A catalytic cysteine, flanked by a histidine and an arginine, marks the binding site on this target, a class D sortase from Eubacteriales. The binder is a 64-residue minibinder. All structures here are computed, and every outcome rests on a predicted interface score, with no affinity measured.

Target sequence: MLHANQVARQREEAARAAAQAAAEEQAAREAAAAEAARQEEEQRQAEEAAALRQQQVADAAAAHDAVEYGDKLGTIRVEGTQIDCALYWGDSSTQFDAGAGCHVTDGCVLPGANGTVFIGAHTGTYFADLGSAEVGDRIYLDTDWGSFVYEITEMQVIYETDVDKVRWGAEEPSCVLYTCYPFGILTHTDRRYAVYADPVAADADGVIPQ

Starting binder: RRYRSRNGDSSLNTMGAYLTAKQLVEKGVDTVEDVLSELDLDEFSDEDQEILREQAEDLLEEAR

Computed backbone of the complex, before any changes:
């Protein structure tokens, strides 16, 4: 009688331990499946973002064949600032009197291409408010072949001869804005205020935020 | 010879001009006059043209 009760309790404890182990194993399998599903979704989103970037690069290359020096490309806006003006391919006085100008040389590219879009405007007019931009603010380049969004990562005062700091010849998409520094000085200055930005990654659905 | 900009920062594109000059020297352009002929100097004040000339001379000296 006493021995039989002890065996019954031991069997009951073993059954509870086995049930606990089975529940823990099933919870572990469910957690692993959820992680695998999350990893697969992240990979899908990364692939869609890469495909969108490749298409933007191809569209910019096609636009390059059609664009001529001095053409209006569209507009530039800078979040957190009053900057909202025409954007031109070219940076002569003609372009700077009307808006912002892209520098045209080997190693500087149209918006959307691989490489650096190098954009200037006057400190007295269209880029007068460039100093209000902050890290994390976005630059919007709206063009006939696409809308391109960059996020500001750094600002720096550089010398006008510091061309190694403007990312020319970059192999990846990049945006650099510049104006004369100190701000509001209307005679020759040897310094520039440079704003550096990288392309914004596509969201979870493969869409680059506008 | 050249007018100052109405809004005064006509020198803004000297940085772009310097980038172009540096690129020309790296490609093997070897005289100041040939470098300057590519920079559209008529867009710049007399002061900025002299600055660009001195910068081109420095670039060429460094490349030698």

The binder's first helix lies across the site. Its L12 sits against that cysteine, C180, and target F96, A121, Y178 and T179. Binder M15 meets target F118, Y178 and R192, the backbone of G16 hydrogen-bonds to target H103, and L19 reaches target V163 and W168. Throughout, residues numbered above 64 are the target's and the rest are the binder's. Each variant is built on the incumbent, the best design so far.

With D9L+S11L+Q23I, predicted affinity rises. Loop residue 9 gives up its hydrogen bonds to target H122, T123 and L186. L11 trades a hydrogen bond to H188 for packing against T187 and H188, while I23 drops glutamine's bonds to T105 and D106 and reaches W168. The added nonpolar contact may outweigh the lost polar ones, though no single swap can be credited. This variant becomes the incumbent.

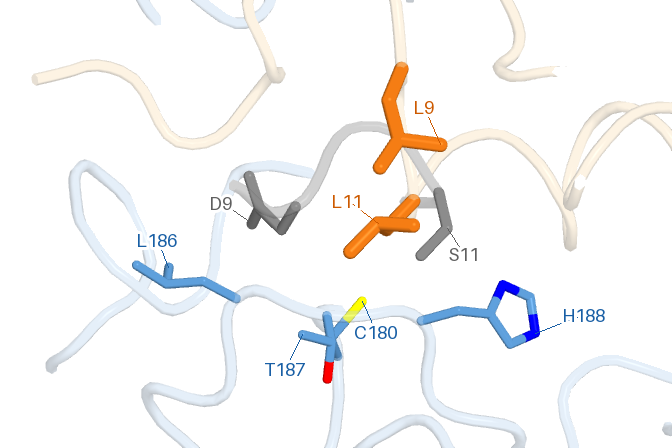
D9L and S11L near target L186, T187 and H188, with the old binder laid onto the new pose, old side chains gray, new ones orange and target residues blue. Throughout, dashed lines are the polar contacts of just the one model drawn; a bond that most other predictions lack is treated as absent in the text.

R2K+R4Q+M15P is a far poorer predicted binder, and it cannot be placed reliably on the target. Neither arginine has a steady partner in the incumbent, whereas M15 lies among target F118, I158, V163 and Y178. Proline is the likely culprit, since it lacks methionine's reach and disrupts a helical backbone.

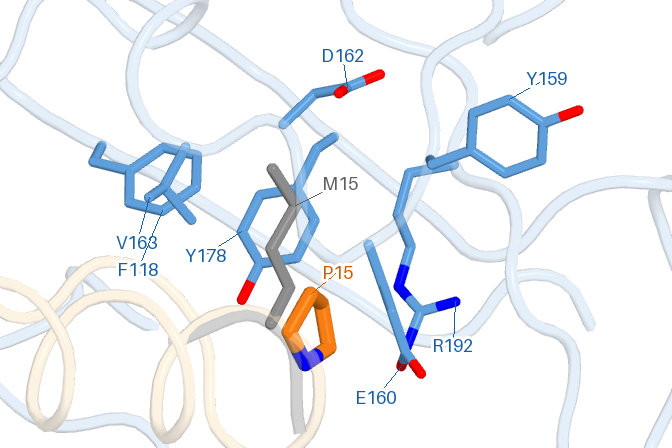
M15P, overlaid on the earlier pose, among target F118, E160, Y178 and R192.

R2E+G16Y+I23W is predicted to weaken binding greatly. No dependable complex emerges, so only the old contacts offer clues. G16 brings the helix backbone close to target H103, probably leaving no room for a tyrosine ring. Tryptophan at 23 could also crowd target D106 and W168.

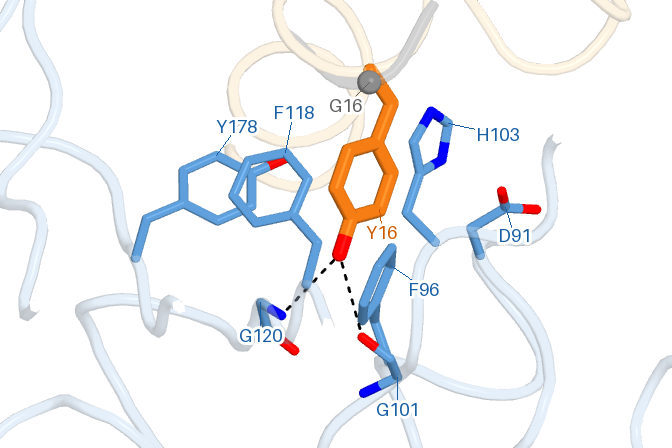
G16Y beside target D91, F96, H103 and Y178.

R4T+G16T+E43S is inferior by the score. T16 presses its side chain against target H103 in place of the backbone hydrogen bond, and nearby M15 and L19 lose some packing, as though the helix were nudged outward. S43 also lets go of target S92 and S93, while T4 only grazes the surface, so the loss may have several sources.

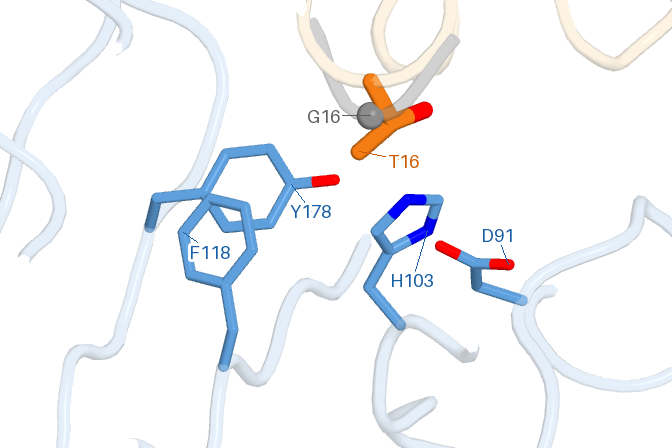
G16T with target D91, H103, F118 and Y178.

Predicted affinity falls steeply with A17V+K22N+D48E, and the binder's position becomes uncertain. Asparagine cannot reproduce the salt bridge from K22 to target D164. Glutamate may overshoot the hydrogen bond from D48 to H188, and valine adds a branched, helix-unfriendly side chain near H103. These possibilities cannot be separated.

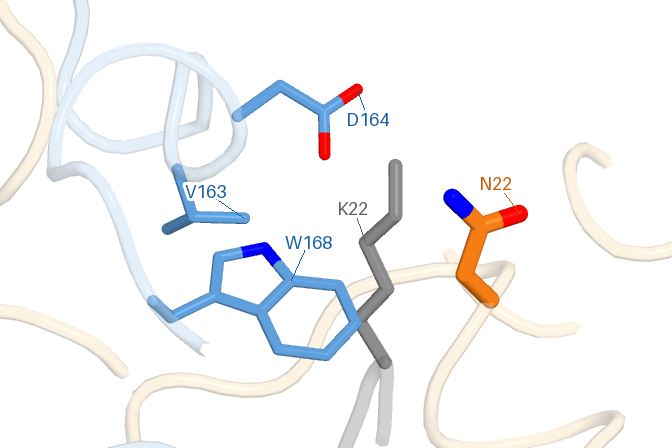
K22N, overlaid on the earlier pose, near target V163, D164 and W168.

R2L+L19M+Q55L is far inferior by the score. Position 2 stays off the target, and M19 meets the same partners as leucine. The clearest change is in the third helix, where L55 loses glutamine's hydrogen bond to target E160 and its contact with T161. Binder T14 also leaves H188. Those losses, or methionine's greater flexibility, may contribute, but the contacts hardly explain so large a drop.

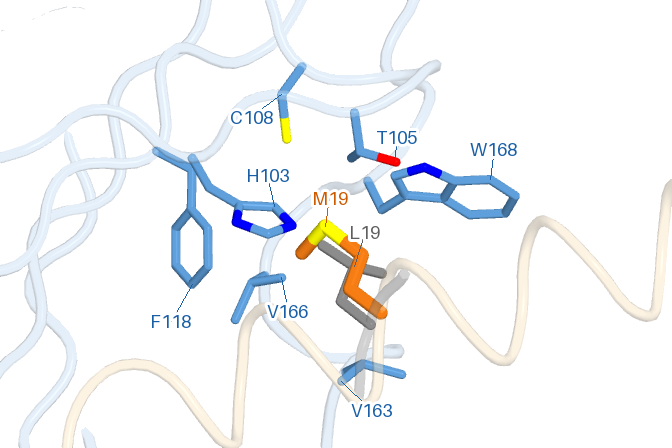
L19M among target T105, F118, V163 and W168.

L9D+L12E+M15F is a better predicted binder. The pose shifts, and E12 keeps most of leucine's packing while hydrogen-bonding to target H122 and T179 and to the backbone of T123 and C180. This pocket apparently offers polar groups that can satisfy a carboxylate and that leucine leaves unused. F15 rests against F118, E160, Y178 and R192, a plausible seat for an aromatic ring. The restored D9 merely brushes I185 and L186, and binder N13 and T14 lose their bonds to target D91 and E160. E12 looks the likeliest contributor, but all three swaps enter the new incumbent together.

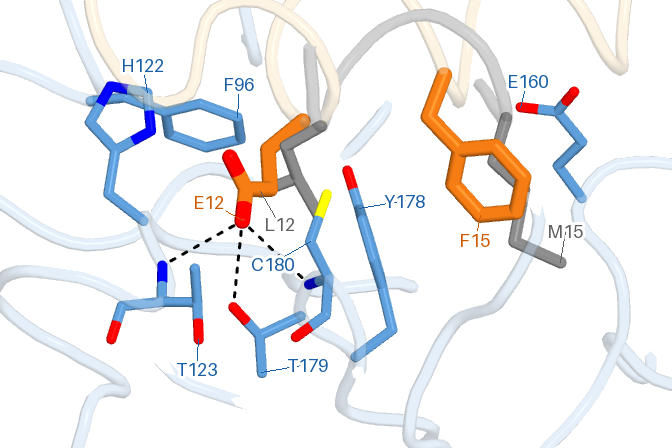
L12E and M15F with target F96, H122, T123, E160, Y178, T179 and C180.

For G16N+E43I, predicted affinity falls sharply, with no trustworthy pose to inspect. Asparagine probably intrudes where G16 approaches target H103. Isoleucine may also disturb the loop in which E43 contacts target Y69 and S92.

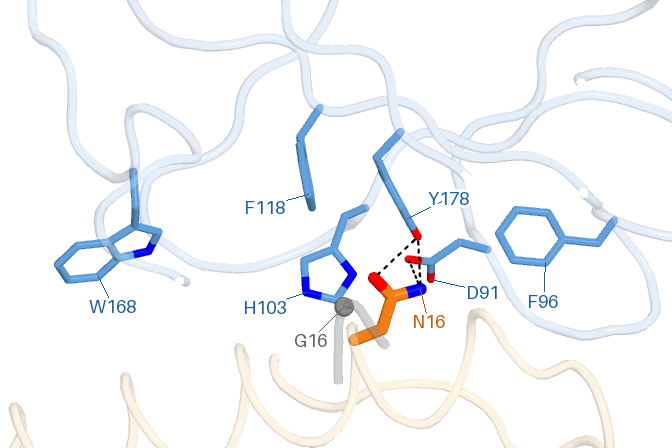
G16N near target D91, F96, H103 and F118.

E12Y+F15W+E26V is a much poorer predicted binder and finds no settled placement. E26 only skims target V163, so the other swaps are the stronger suspects. Tyrosine removes the carboxylate beside C180, and it and tryptophan both add bulk on neighboring helix turns, probably more than the site can hold.

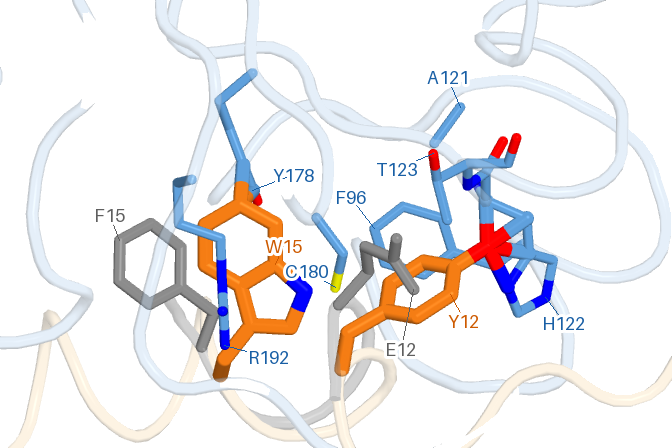
E12Y and F15W among target F96, H122, Y178, C180 and R192.

By the score, F15I+G16N is far inferior, and its bound arrangement is unresolved. Branched isoleucine may fit poorly where the flat ring meets target F118 and Y178. G16N is again present in a large loss, which strengthens the suspicion against it without isolating it.

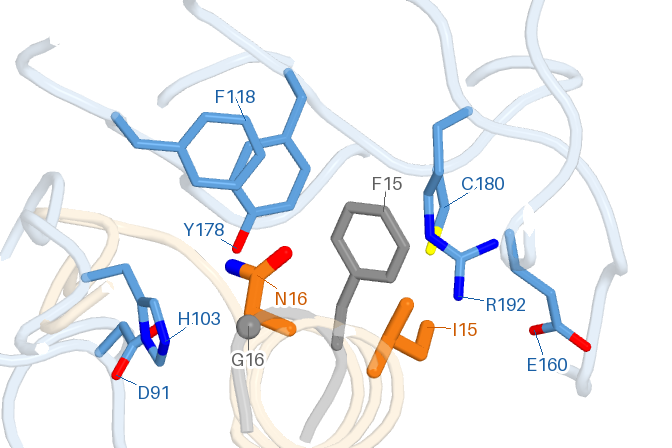
F15I and G16N, overlaid on the earlier pose, with target H103, F118, Y178 and R192.

D9E+E12Q+L19R is predicted to weaken binding severely and yields no reliable complex. Arginine brings a charge to the largely nonpolar patch of target V163, V166 and W168, while glutamine neutralizes position 12. Either seems more consequential than lengthening the peripheral D9.

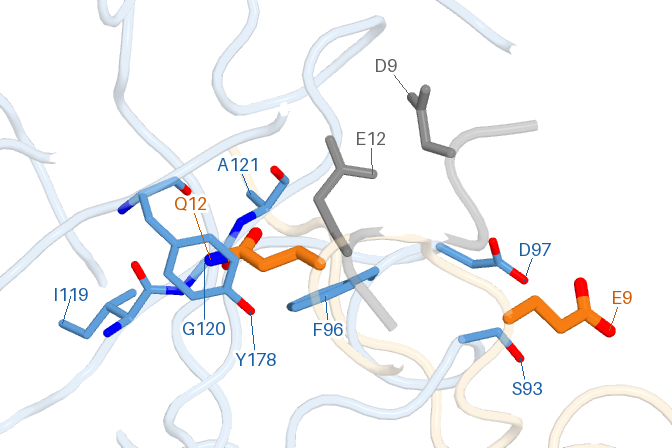
E12Q and D9E, overlaid on the earlier pose, near target S93, F96, A121 and Y178.

With E12Q+L19M, predicted affinity falls a long way. In a shifted pose, Q12 touches only target H122 and makes none of glutamate's hydrogen bonds. M19 remains well surrounded, and F15 even gains contact with I158, V163 and V166. This suggests that the pocket prefers a carboxylate to an amide of similar size and that packing elsewhere does not compensate. However, L19M also appears in an earlier large loss and may share the blame.

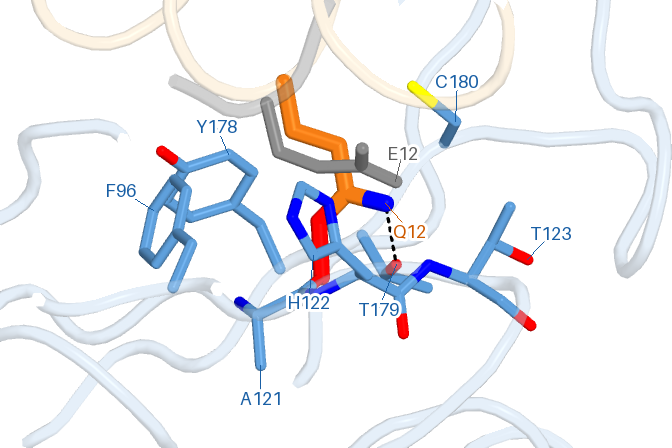
E12Q with target F96, H122, T123, T179 and C180.

S10D+G16A+I23A makes a far poorer predicted binder. A16 sets its methyl group against target H103, the backbone hydrogen bond disappears, and the pose moves, with binder T20 losing its bonds to H103 and T105. A23 no longer reaches V163 or W168, while position 10 stays marginal. Since the variant carrying the larger T16 suffers less against its own incumbent, bulk at 16 is unlikely to be the whole explanation.

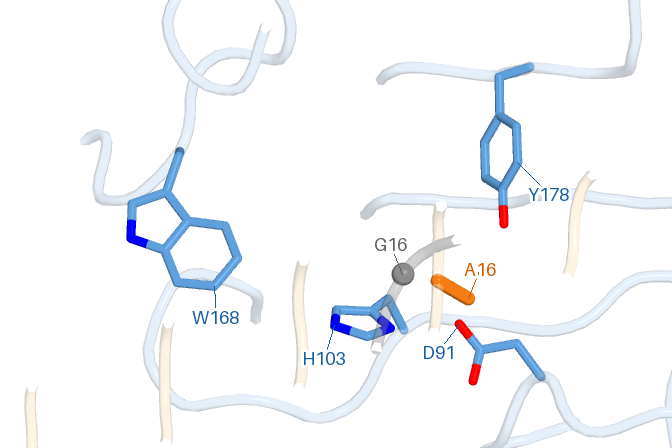
G16A beside target D91, H103, W168 and Y178.

E12D+E43L+F44A is greatly inferior by the score. The binder shifts, and D12 makes only glancing contact with target F96 and H122. Aspartate keeps the charge but seems too short to reach the backbone of T123 and C180. The binder loop also loses its hold on Y69 and S92 through positions 43 and 44, so side-chain length at 12 may be only part of the cause.

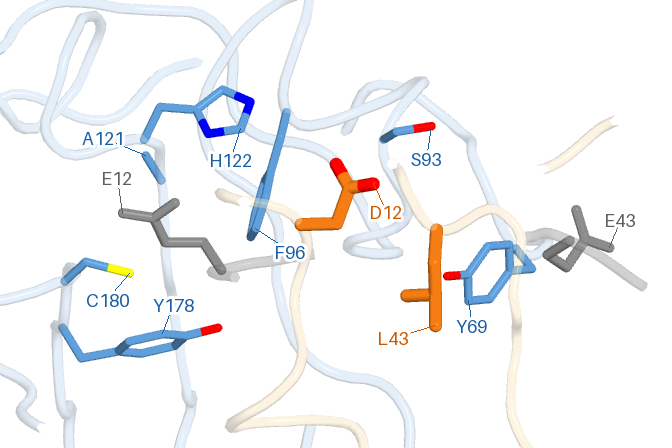
E12D and E43L with target Y69, S93, F96, H122 and C180.

L11S+D40F is predicted to strengthen binding. S11 recovers its original hydrogen bond to target H188. F40 keeps the contact with Y69 and extends to V104, an aromatic and aliphatic pair that should suit phenylalanine. Binder N13 gains a hydrogen bond to H122, while E12 no longer lies against Y178. Position 11 has now changed in both directions within improved variants, so its own preference is unclear. Both swaps are kept.

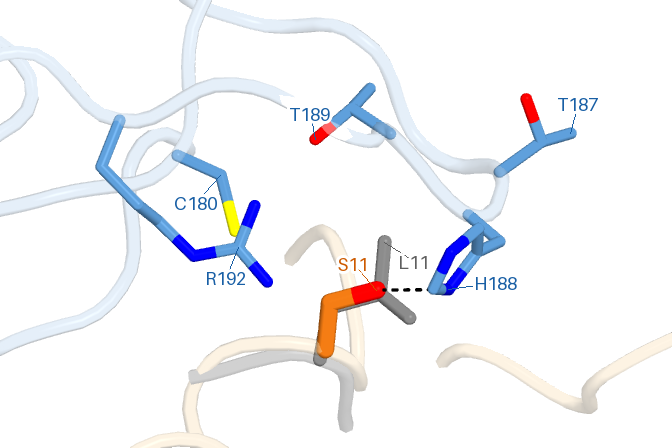
L11S near target T187, H188, T189 and R192.

This last incumbent is the best design overall and a far better predicted binder than the start, with a confidently modelled interface. Positions 9 and 11 have reverted, leaving a net change of L12E+M15F+Q23I+D40F.

Final binder: RRYRSRNGDSSENTFGAYLTAKILVEKGVDTVEDVLSELFLDEFSDEDQEILREQAEDLLEEAR

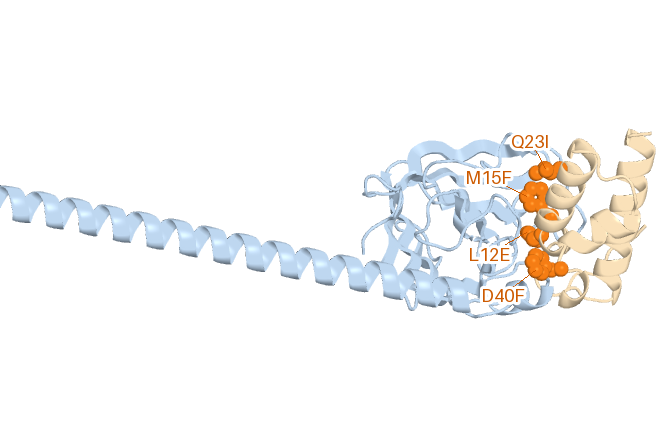
The final complex, with the target pale blue, the binder pale orange and side chains that differ from the start as orange spheres.

The predictions favor a helix that places glutamate at binder position 12, reaching target T179 and the backbone of T123 and C180. Leucine is accommodated there, but variants with glutamine, aspartate or tyrosine all fare badly. Position 15 suits phenylalanine or methionine against target F118 and Y178, and position 16 suits glycine, which lets the backbone bond to H103. Farther along, the favored design uses T20 to hydrogen-bond to H103 and T105, and L19, K22 and I23 to cover T161, V163 and W168. Its loop adds a second foothold, with aromatic F40 on Y69 and V104, and E43 and F44 at S92.

The predictions argue against any of the side chains tried at 16, against proline, isoleucine or tryptophan at 15, against arginine or methionine at 19, and against trimming 23 or 44 to alanine. Because every swap is tested alongside others, these preferences are inferences, best supported at positions 12 and 16, where different variants point the same way.